What makes a minibinder better against an ArnR1-like winged helix domain? A mutant-by-mutant walk-through

The target is an ArnR1-like winged helix-turn-helix domain-containing protein from Candidatus Lokiarchaeota archaeon, and the sequence here may be one domain of it. Winged helix-turn-helix folds are best known from DNA-binding proteins.

The site is mostly helical. Q35, S36, F39, T43, P49, N50, F53, R54, K56, S57 and L60 sit in helices, Y67, N73 and K75 in strands, and R15 and Y48 in loops. So it offers exposed aromatic surface (F39, F53), some polar groups, and a good deal of positive charge (R15, R54, K56, K75).

Target sequence: MSNNSGTNFFKLFRRRGFSETLEILAECPNFELQQSLFFKRLTNSNSYPNIFFRVKSDLLKHNLIAYKLDKENNKVIYLTEKGVKIWNRINEIEKLL

The binder is an 87-residue minibinder that meets this site with its helices 2 and 3.

Starting binder sequence: SDEKEKKLYKAGRDIYEKHKDELVKLVMKAAGGKVSEKDAKEIVEDGVDDHGEYLYYFKLKEAEKMSDDELLKELMEFLKDLVKDLQ

This is the structural model for those sequences.
Amino acid sequence: MSNNSGTNFFKLFRRRGFSETLEILAECPNFELQQSLFFKRLTNSNSYPNIFFRVKSDLLKHNLIAYKLDKENNKVIYLTEKGVKIWNRINEIEKLL
Amino acid sequence: SDEKEKKLYKAGRDIYEKHKDELVKLVMKAAGGKVSEKDAKEIVEDGVDDHGEYLYYFKLKEAEKMSDDELLKELMEFLKDLVKDLQ
Repeated sequence: MSNNSGTNFFKLFRRRGFSETLEILAECPNFELQQSLFFKRLTNSNSYPNIFFRVKSDLLKHNLIAYKLDKENNKVIYLTEKGVKIWNRINEIEKLL
Repeated sequence: SDEKEKKLYKAGRDIYEKHKDELVKLVMKAAGGKVSEKDAKEIVEDGVDDHGEYLYYFKLKEAEKMSDDELLKELMEFLKDLVKDLQ
């Protein structure tokens, strides 16, 4: 008997692209960043933008991130209210470990 | 800006329509049998648009000079990379 399928969301939450995306945005004012600057920060911390693309669909489907346009029509990625709540809960869990 | 991004998305979609069965087989093979055909189709459909985004932000100058064959090869490498860490 195995419950390995029941732990897939923990694997998602610990994936490098998941935690790094949320961490980058959580450190920004208003939890938002222009998409070009987000990619720059992501690649400065590692050499592979694909860590984001591997998790992007899940982050959007679960409404943890979203997109908007700023006043200059630049694409901005941000943590939703749900994304902030999830990030805070992840940090609380990490403190217990 | 927006026109260039739109053009890259269209090019990727055109390649997808011509090569979808091949791309699905590629993803299933690259995932080592760990994804179903249904899941591979979703990976390819999402991955095509993500590849356009990747080209726009990281390889725009190169992508503007690529032939359709070069774009297909780039897409294939991008999709293989998306699934190589599923183990």

Everything below, structures and binding outcomes alike, is computed; none of it has been measured. "The parent" is the best design so far, beginning with the starting design, and each mutant is compared with it.

1. Binder F78→Y, in helix 3. The mutant shows much reduced predicted binding to the target, so the parent stays as it is. In the parent, F78 lies against target N50 and F53. The model can't place the tyrosine version reliably, so there are no new contacts to read. The only chemical change is an added hydroxyl, and my inference is that this polar group is unwelcome beside the F53 ring.

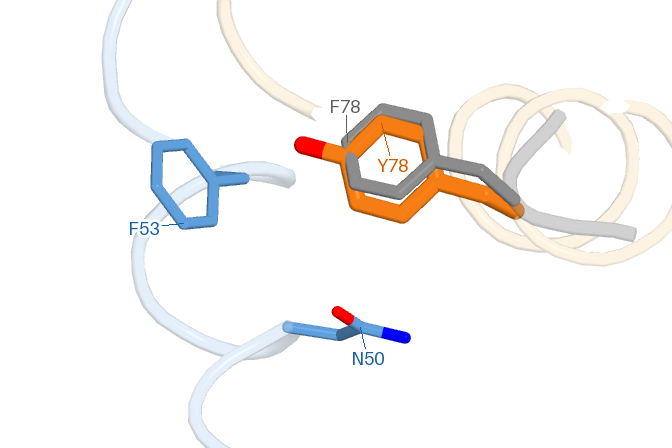
Close-up of binder F78→Y with target residues N50 and F53; the old side chain is gray, the new one orange and the target's residues blue. Dashes in these pictures mark polar contacts in a single prediction; a bond that most other predictions lack is treated as absent in the text.

2. Binder E53→W, in helix 2. The predicted effect on binding is strongly negative, and the parent keeps its glutamate. E53 does several jobs there: it hydrogen-bonds to target Q35, touches F53, and forms salt bridges with K56 and K75. Tryptophan is large and carries no charge, so it can't replace those salt bridges, which probably explains much of the loss. The mutant's own binding pose is too uncertain to show what W53 does instead.

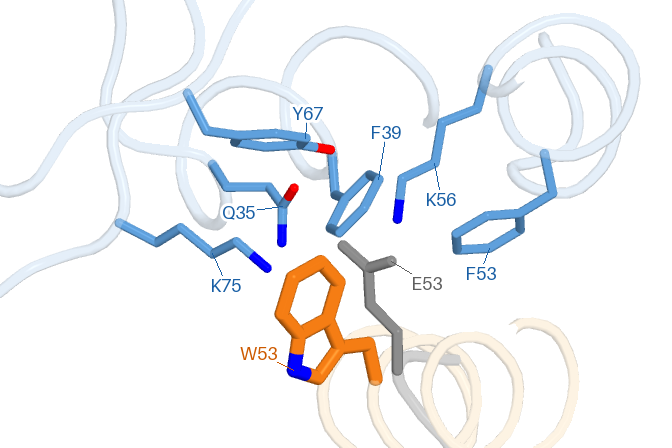
Close-up of binder E53→W with target residues Q35, F39, F53, K56, Y67 and K75.

3. Binder D81→K, in helix 3. My guess is that this mutation weakens binding, as the model predicts a clear drop, though not a collapse. The parent is unchanged. D81 hydrogen-bonds to target N50 and pairs with R54 through both a salt bridge and a hydrogen bond from its own backbone. K81 has only slight contact with either residue. Binder F78 also loses its contact with N50, while binder E42 picks up a salt bridge with target K61. The likely reason is charge: a lysine facing R54 puts plus against plus.

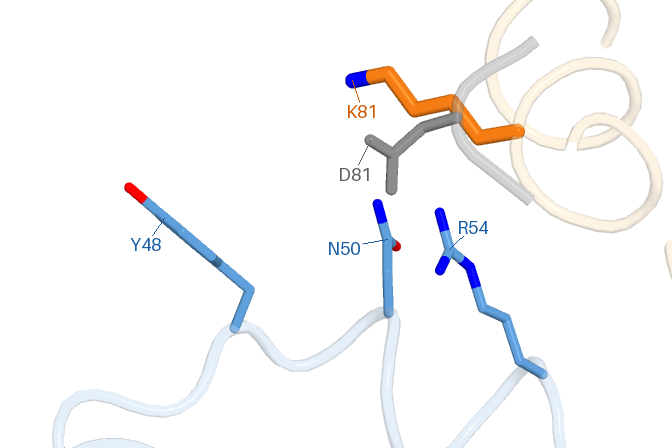
Close-up of binder D81→K with target residues Y48, N50 and R54.

4. Binder D2→E, near the start of helix 1. The mutant shows essentially unchanged predicted binding to the target, and the mutation isn't carried forward. D2 only grazes target N73 in the parent, and E2 has no lasting contact with the target at all. Both side chains are acidic and there is little contact to lose, so a flat result is what I'd expect.

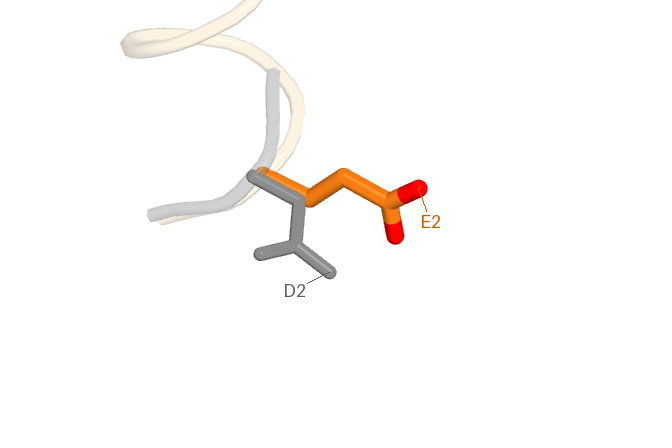
Close-up of binder D2→E, with the old binder laid onto the new pose; no target residue is close enough to be drawn.

5. Binder L82→S, in helix 3. The predicted effect on binding is negative, a plain loss, and the parent keeps its leucine. L82 rests against target F53, whereas S82 makes no stable contact. Other binder residues lose ground too: Y57 no longer touches Q35, F58 no longer touches T43, and F78 no longer touches N50. Serine is small and polar, so the simplest inference is that the greasy contact with F53 goes and nothing replaces it.

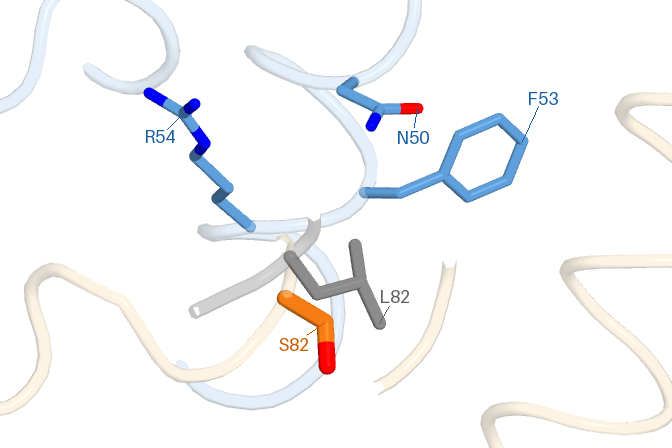
Close-up of binder L82→S with target residues N50, F53 and R54.

6. Binder E17→A, in helix 1. My guess is that this mutation strengthens binding, since the model predicts a clear improvement. E17→A is carried forward into the new parent. Position 17 has no steady contact with the target as glutamate or as alanine, so the contacts don't explain the gain. It would be a mistake to read a new interface interaction into it.

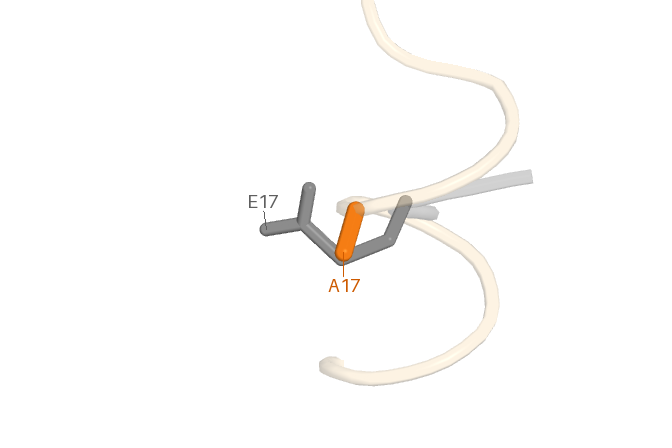
Close-up of binder E17→A; no target residue is close enough to be drawn.

7. Binder D50→Y, in helix 2. The mutant shows improved predicted binding to the target, again by a clear step, and the parent now carries both E17→A and D50→Y. The old aspartate touches target F53 and K56 and forms a salt bridge with K56. Y50 still touches both residues, gives up the salt bridge, and uses its side chain to hydrogen-bond to S57, at both the backbone and the side chain of that serine. A plausible reason is that tyrosine combines an aromatic ring for F53 with a hydroxyl for polar S57.

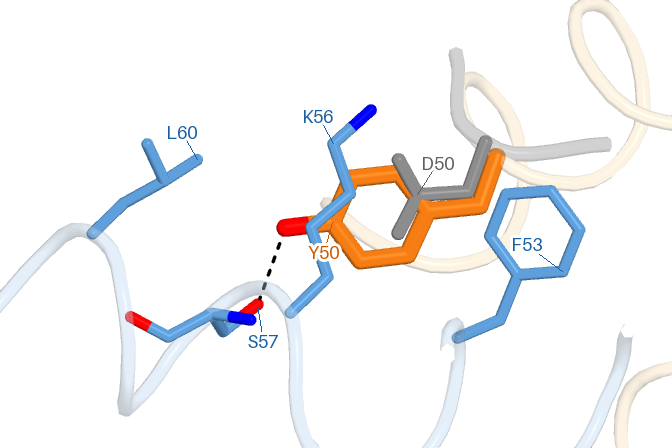
Close-up of binder D50→Y with target residues F53, K56, S57 and L60.

8. Binder F78→M, in helix 3. The predicted effect on binding is strongly negative, so F78 stays in the parent. The phenylalanine lies against target N50 and F53, and the methionine version gives no pose worth interpreting. Methionine is also greasy, so hydrophobicity alone doesn't seem to be enough here. What it lacks is the flat aromatic ring, and that is my best inference for the loss.

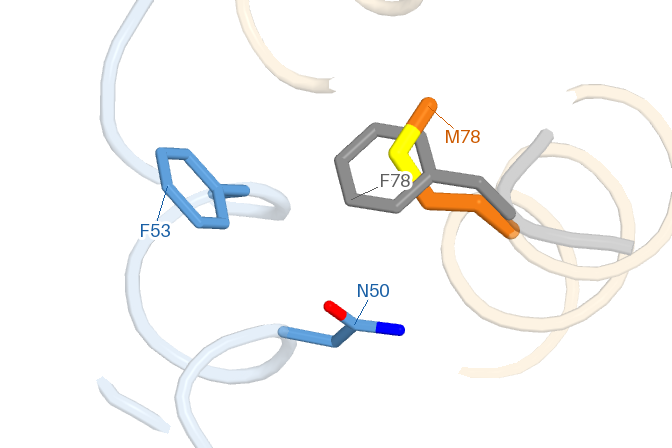
Close-up of binder F78→M, laid onto the earlier design's pose, with target residues N50 and F53.

9. Binder Y54→S, in helix 2. My guess is that this mutation weakens binding, and the predicted loss is large. The parent keeps Y54, which sits against target P49 and F53. Where serine ends up is unclear, because the model has no trustworthy placement for this mutant. Still, serine is far smaller and has no ring, so it probably can't cover the same proline and phenylalanine surface.

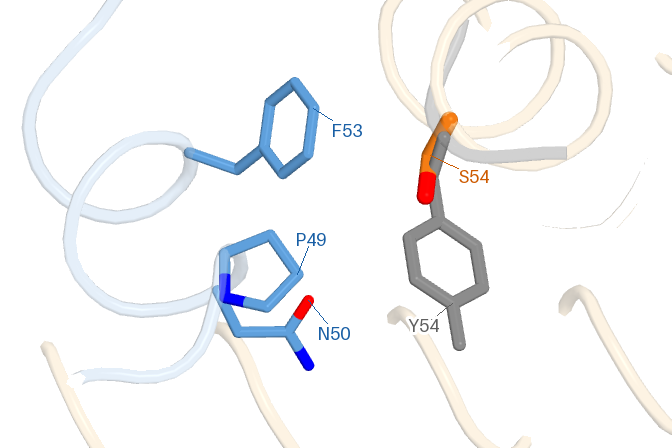
Close-up of binder Y54→S, laid onto the earlier design's pose, with target residues P49, N50 and F53.

10. Binder Y50→E, Y57→F, D81→R and D85→E, made together across helices 2 and 3. The combined mutant shows much reduced predicted binding to the target, and none of the four enters the parent. Y50 contributes its F53, K56 and S57 contacts, and Y57 covers Q35, S36 and F39. D81 touches Y48 and N50 and pairs with R54, while D85 forms a salt bridge with R15. The new pose is unreliable and the mutations can't be separated. D81→R does put a positive charge near R54, which may contribute.

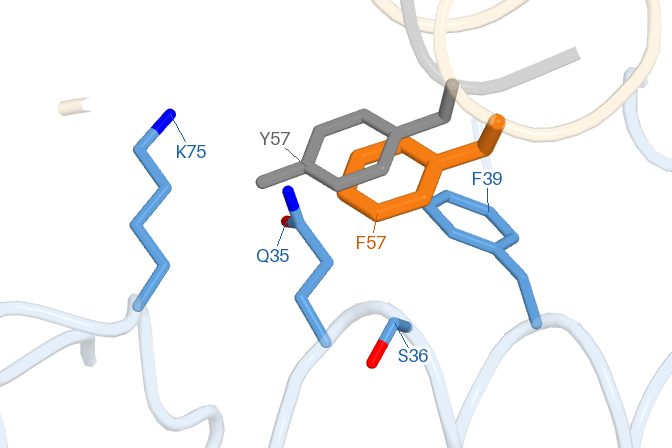
Close-up of binder Y57→F, one of the four mutations, with target residues Q35, S36, F39 and K75.

11. Binder D46→H, Y57→Q, F58→S and D81→Y, again a set of four. The predicted effect on binding is strongly negative, and the parent is unchanged. In it, D46 hydrogen-bonds to target S57, Y57 lies on Q35, S36 and F39, F58 lies on F39, T43 and P49, and D81 holds N50 and R54. The set removes two aromatic rings and two acids at once, which likely hurts, but the share of each is unknown. The mutant's contacts can't be read with any confidence.

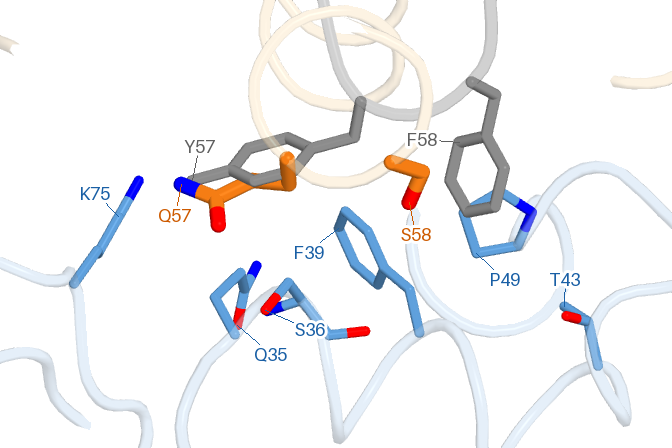
Close-up of binder Y57→Q and F58→S with target residues Q35, S36, F39, T43, P49 and K75.

12. Binder D46→E, in helix 2. My guess is that this mutation weakens binding, with a large predicted loss, so D46 stays. The aspartate hydrogen-bonds to target S57. Glutamate keeps the negative charge and is just one carbon longer, so charge can't be the reason. The extra length may not suit this spot, but one hydrogen bond hardly accounts for so big a drop, and the mutant's pose is too doubtful to settle it.

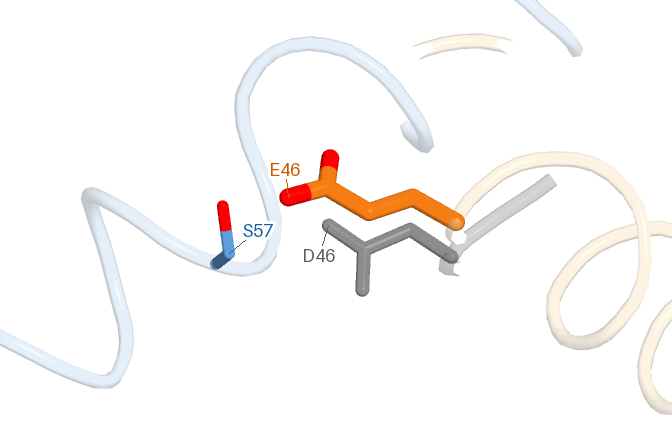
Close-up of binder D46→E with target residue S57.

13. Binder D85→N, in helix 3. The mutant shows much reduced predicted binding to the target, and the parent keeps its aspartate. D85 forms a salt bridge with target R15. Asparagine is nearly the same size but neutral, so the lost charge is the obvious suspect. No dependable pose comes out for N85, so that remains an inference.

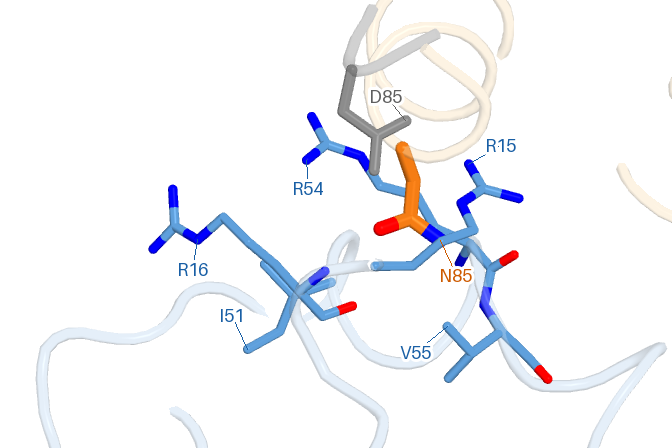
Close-up of binder D85→N, laid onto the earlier design's pose, with target residues R15, R16, I51, R54 and V55.

14. Binder D85→Y, at the same helix 3 position. The predicted effect on binding is strongly negative, and D85 remains in the parent. Tyrosine also gives up the negative charge that pairs with target R15, and it is much bulkier. Its placement is uncertain too. Since N85 and Y85 differ greatly in size but both lack the charge, losing the acid is the simplest shared explanation.

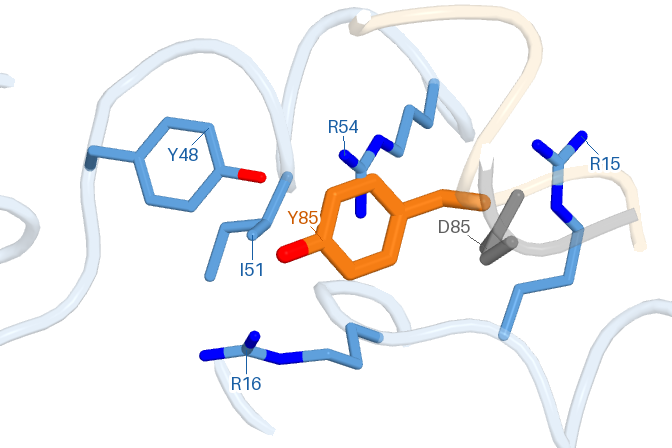
Close-up of binder D85→Y, laid onto the earlier design's pose, with target residues R15, R16, Y48, I51 and R54.

15. Binder Y50→H, E53→I, Y54→F and F58→L, all in helix 2. My guess is that the set weakens binding, as the predicted loss is large. The parent carries on without any of them. It has Y50 on F53, K56 and S57, E53 paired with K56 and K75, Y54 on P49 and F53, and F58 on F39, T43 and P49. Isoleucine can't form E53's salt bridges, a likely contributor, but nothing here isolates it. No new contacts can be trusted.

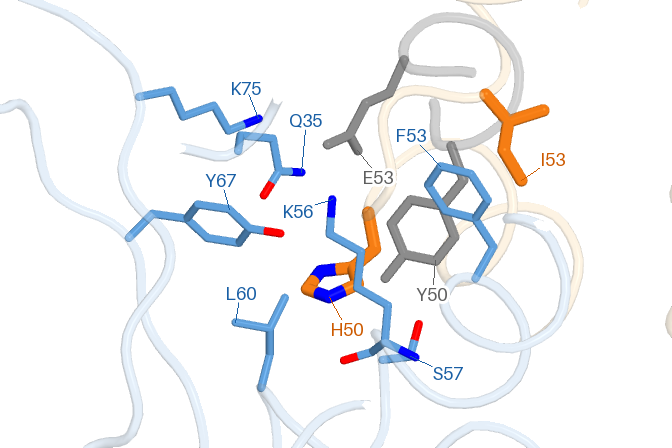
Close-up of binder Y50→H and E53→I, laid onto the earlier design's pose, with target residues Q35, F53, K56, S57, L60, Y67 and K75.

16. Binder Y50→K, in helix 2. The mutant shows much reduced predicted binding to the target, and Y50 stays in the parent. The tyrosine touches F53 and K56 and hydrogen-bonds to S57. Lysine has no ring to lay against F53 and brings a positive charge close to K56, so repulsion is a reasonable inference. The model doesn't settle on a credible pose for it.

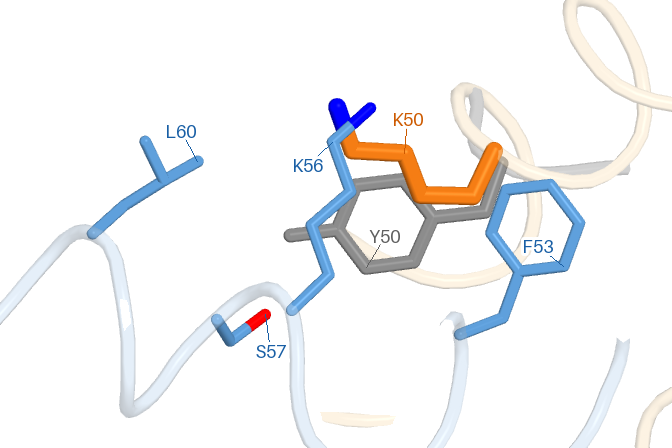
Close-up of binder Y50→K, laid onto the earlier design's pose, with target residues F53, K56, S57 and L60.

17. Binder S1→E, Y50→F, L82→A and L86→Y, spread from the first residue to helix 3. The predicted effect on binding is strongly negative, and none is kept. S1 and L86 make only marginal contact with target N73 and R15. Y50 and L82 do more: Y50 has its S57 hydrogen bonds, and L82 lies on F53 and R54. Phenylalanine lacks the hydroxyl and alanine is much smaller than leucine, so either could matter. The set can't say which, and its pose is unclear.

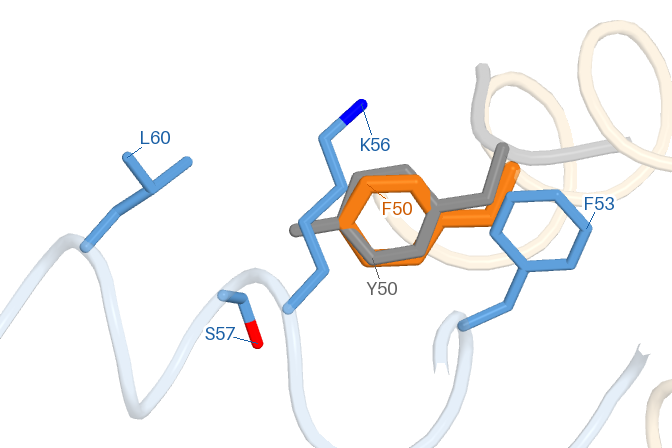
Close-up of binder Y50→F, one of the four mutations, with target residues F53, K56, S57 and L60.

18. Binder D46→E, Y54→D, D81→N and L82→W, across helices 2 and 3. My guess is that this set weakens binding, and the predicted loss is again large. The parent stays put. D46→E on its own already gives a large predicted loss, so it could account for much of this. The others also disturb working contacts: Y54 on P49 and F53, D81 with N50 and R54, and L82 on F53 and R54. Their separate effects stay unknown, and the pose is no help.

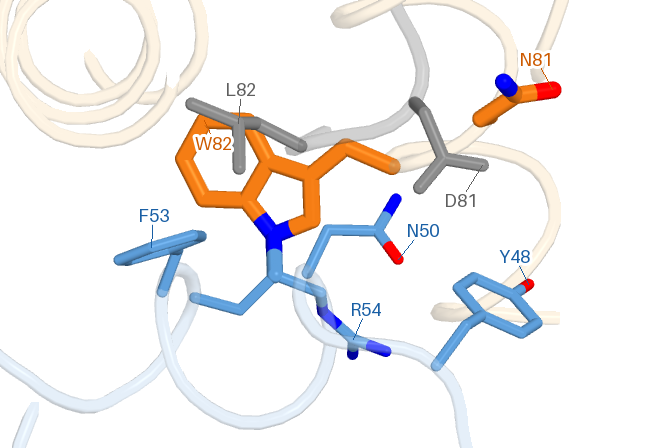
Close-up of binder L82→W and D81→N with target residues Y48, N50, F53 and R54.

19. Binder D39→E, H51→F, L72→Y and K80→A, in helices 2 and 3. The combined mutant shows improved predicted binding to the target, a clear step up, and all four are carried forward. None of these positions has a steady contact with the target before or after. The one gain listed is elsewhere: binder D85 now also lies against R54. That is too little to explain the result, and no single mutation can take the credit.

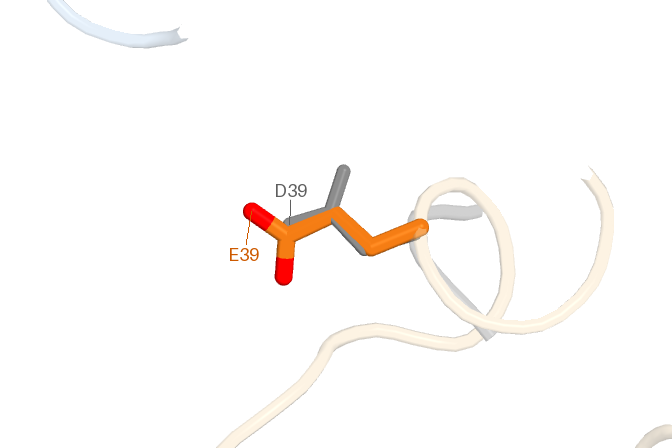
Close-up of binder D39→E, one of the four mutations; no target residue is close enough to be drawn.

That last mutant is the best design overall. It carries E17→A, D39→E, D50→Y, H51→F, L72→Y and K80→A, and its predicted binding is far better than the starting design's, with a confidently modelled interface.

Final binder sequence: SDEKEKKLYKAGRDIYAKHKDELVKLVMKAAGGKVSEKEAKEIVEDGVDYFGEYLYYFKLKEAEKMSDDELYKELMEFLADLVKDLQ

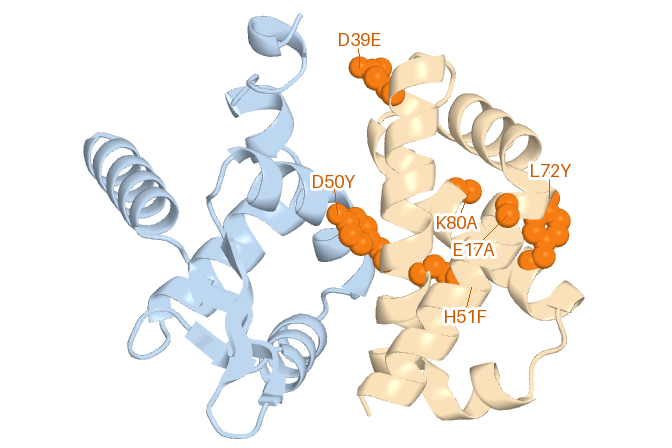
The whole final complex, with the target in pale blue, the binder in pale orange, and the side chains that differ from the start as orange spheres.

So what does this target want from a binder? The predictions favor a greasy, largely aromatic core with acids placed around it. At the core, binder F78 should stay phenylalanine: adding a hydroxyl or swapping the ring for methionine each costs a lot. Y54 needs far more bulk than serine, and L82 needs a greasy side chain rather than serine. Y57 and F58 cover the Q35, F39 and P49 side of the site. They look worth keeping, but they were only changed in sets, so their individual weight is uncertain.

Around that core, the predictions favor acids facing the target's basic residues. E53 serves K56 and K75, and tryptophan is a poor substitute. D81 serves R54, where lysine is unfavorable. D85 serves R15, and both neutral replacements fail in the model. D46, next to S57, looks unusually particular, since even glutamate is predicted to be much worse.

Position 50 favors tyrosine, which is predicted to beat aspartate there, while lysine does badly. Whether the hydroxyl is essential is still open, because phenylalanine was only tried alongside other changes.

In short, avoid placing positive charge near R54 or K56, avoid small polar residues where the binder covers F53, and don't trade away the acids that pair with arginine or lysine. Changes away from the interface can help as well, as E17→A and the final set suggest, but the contacts don't say why, so treat those as things to test rather than rules.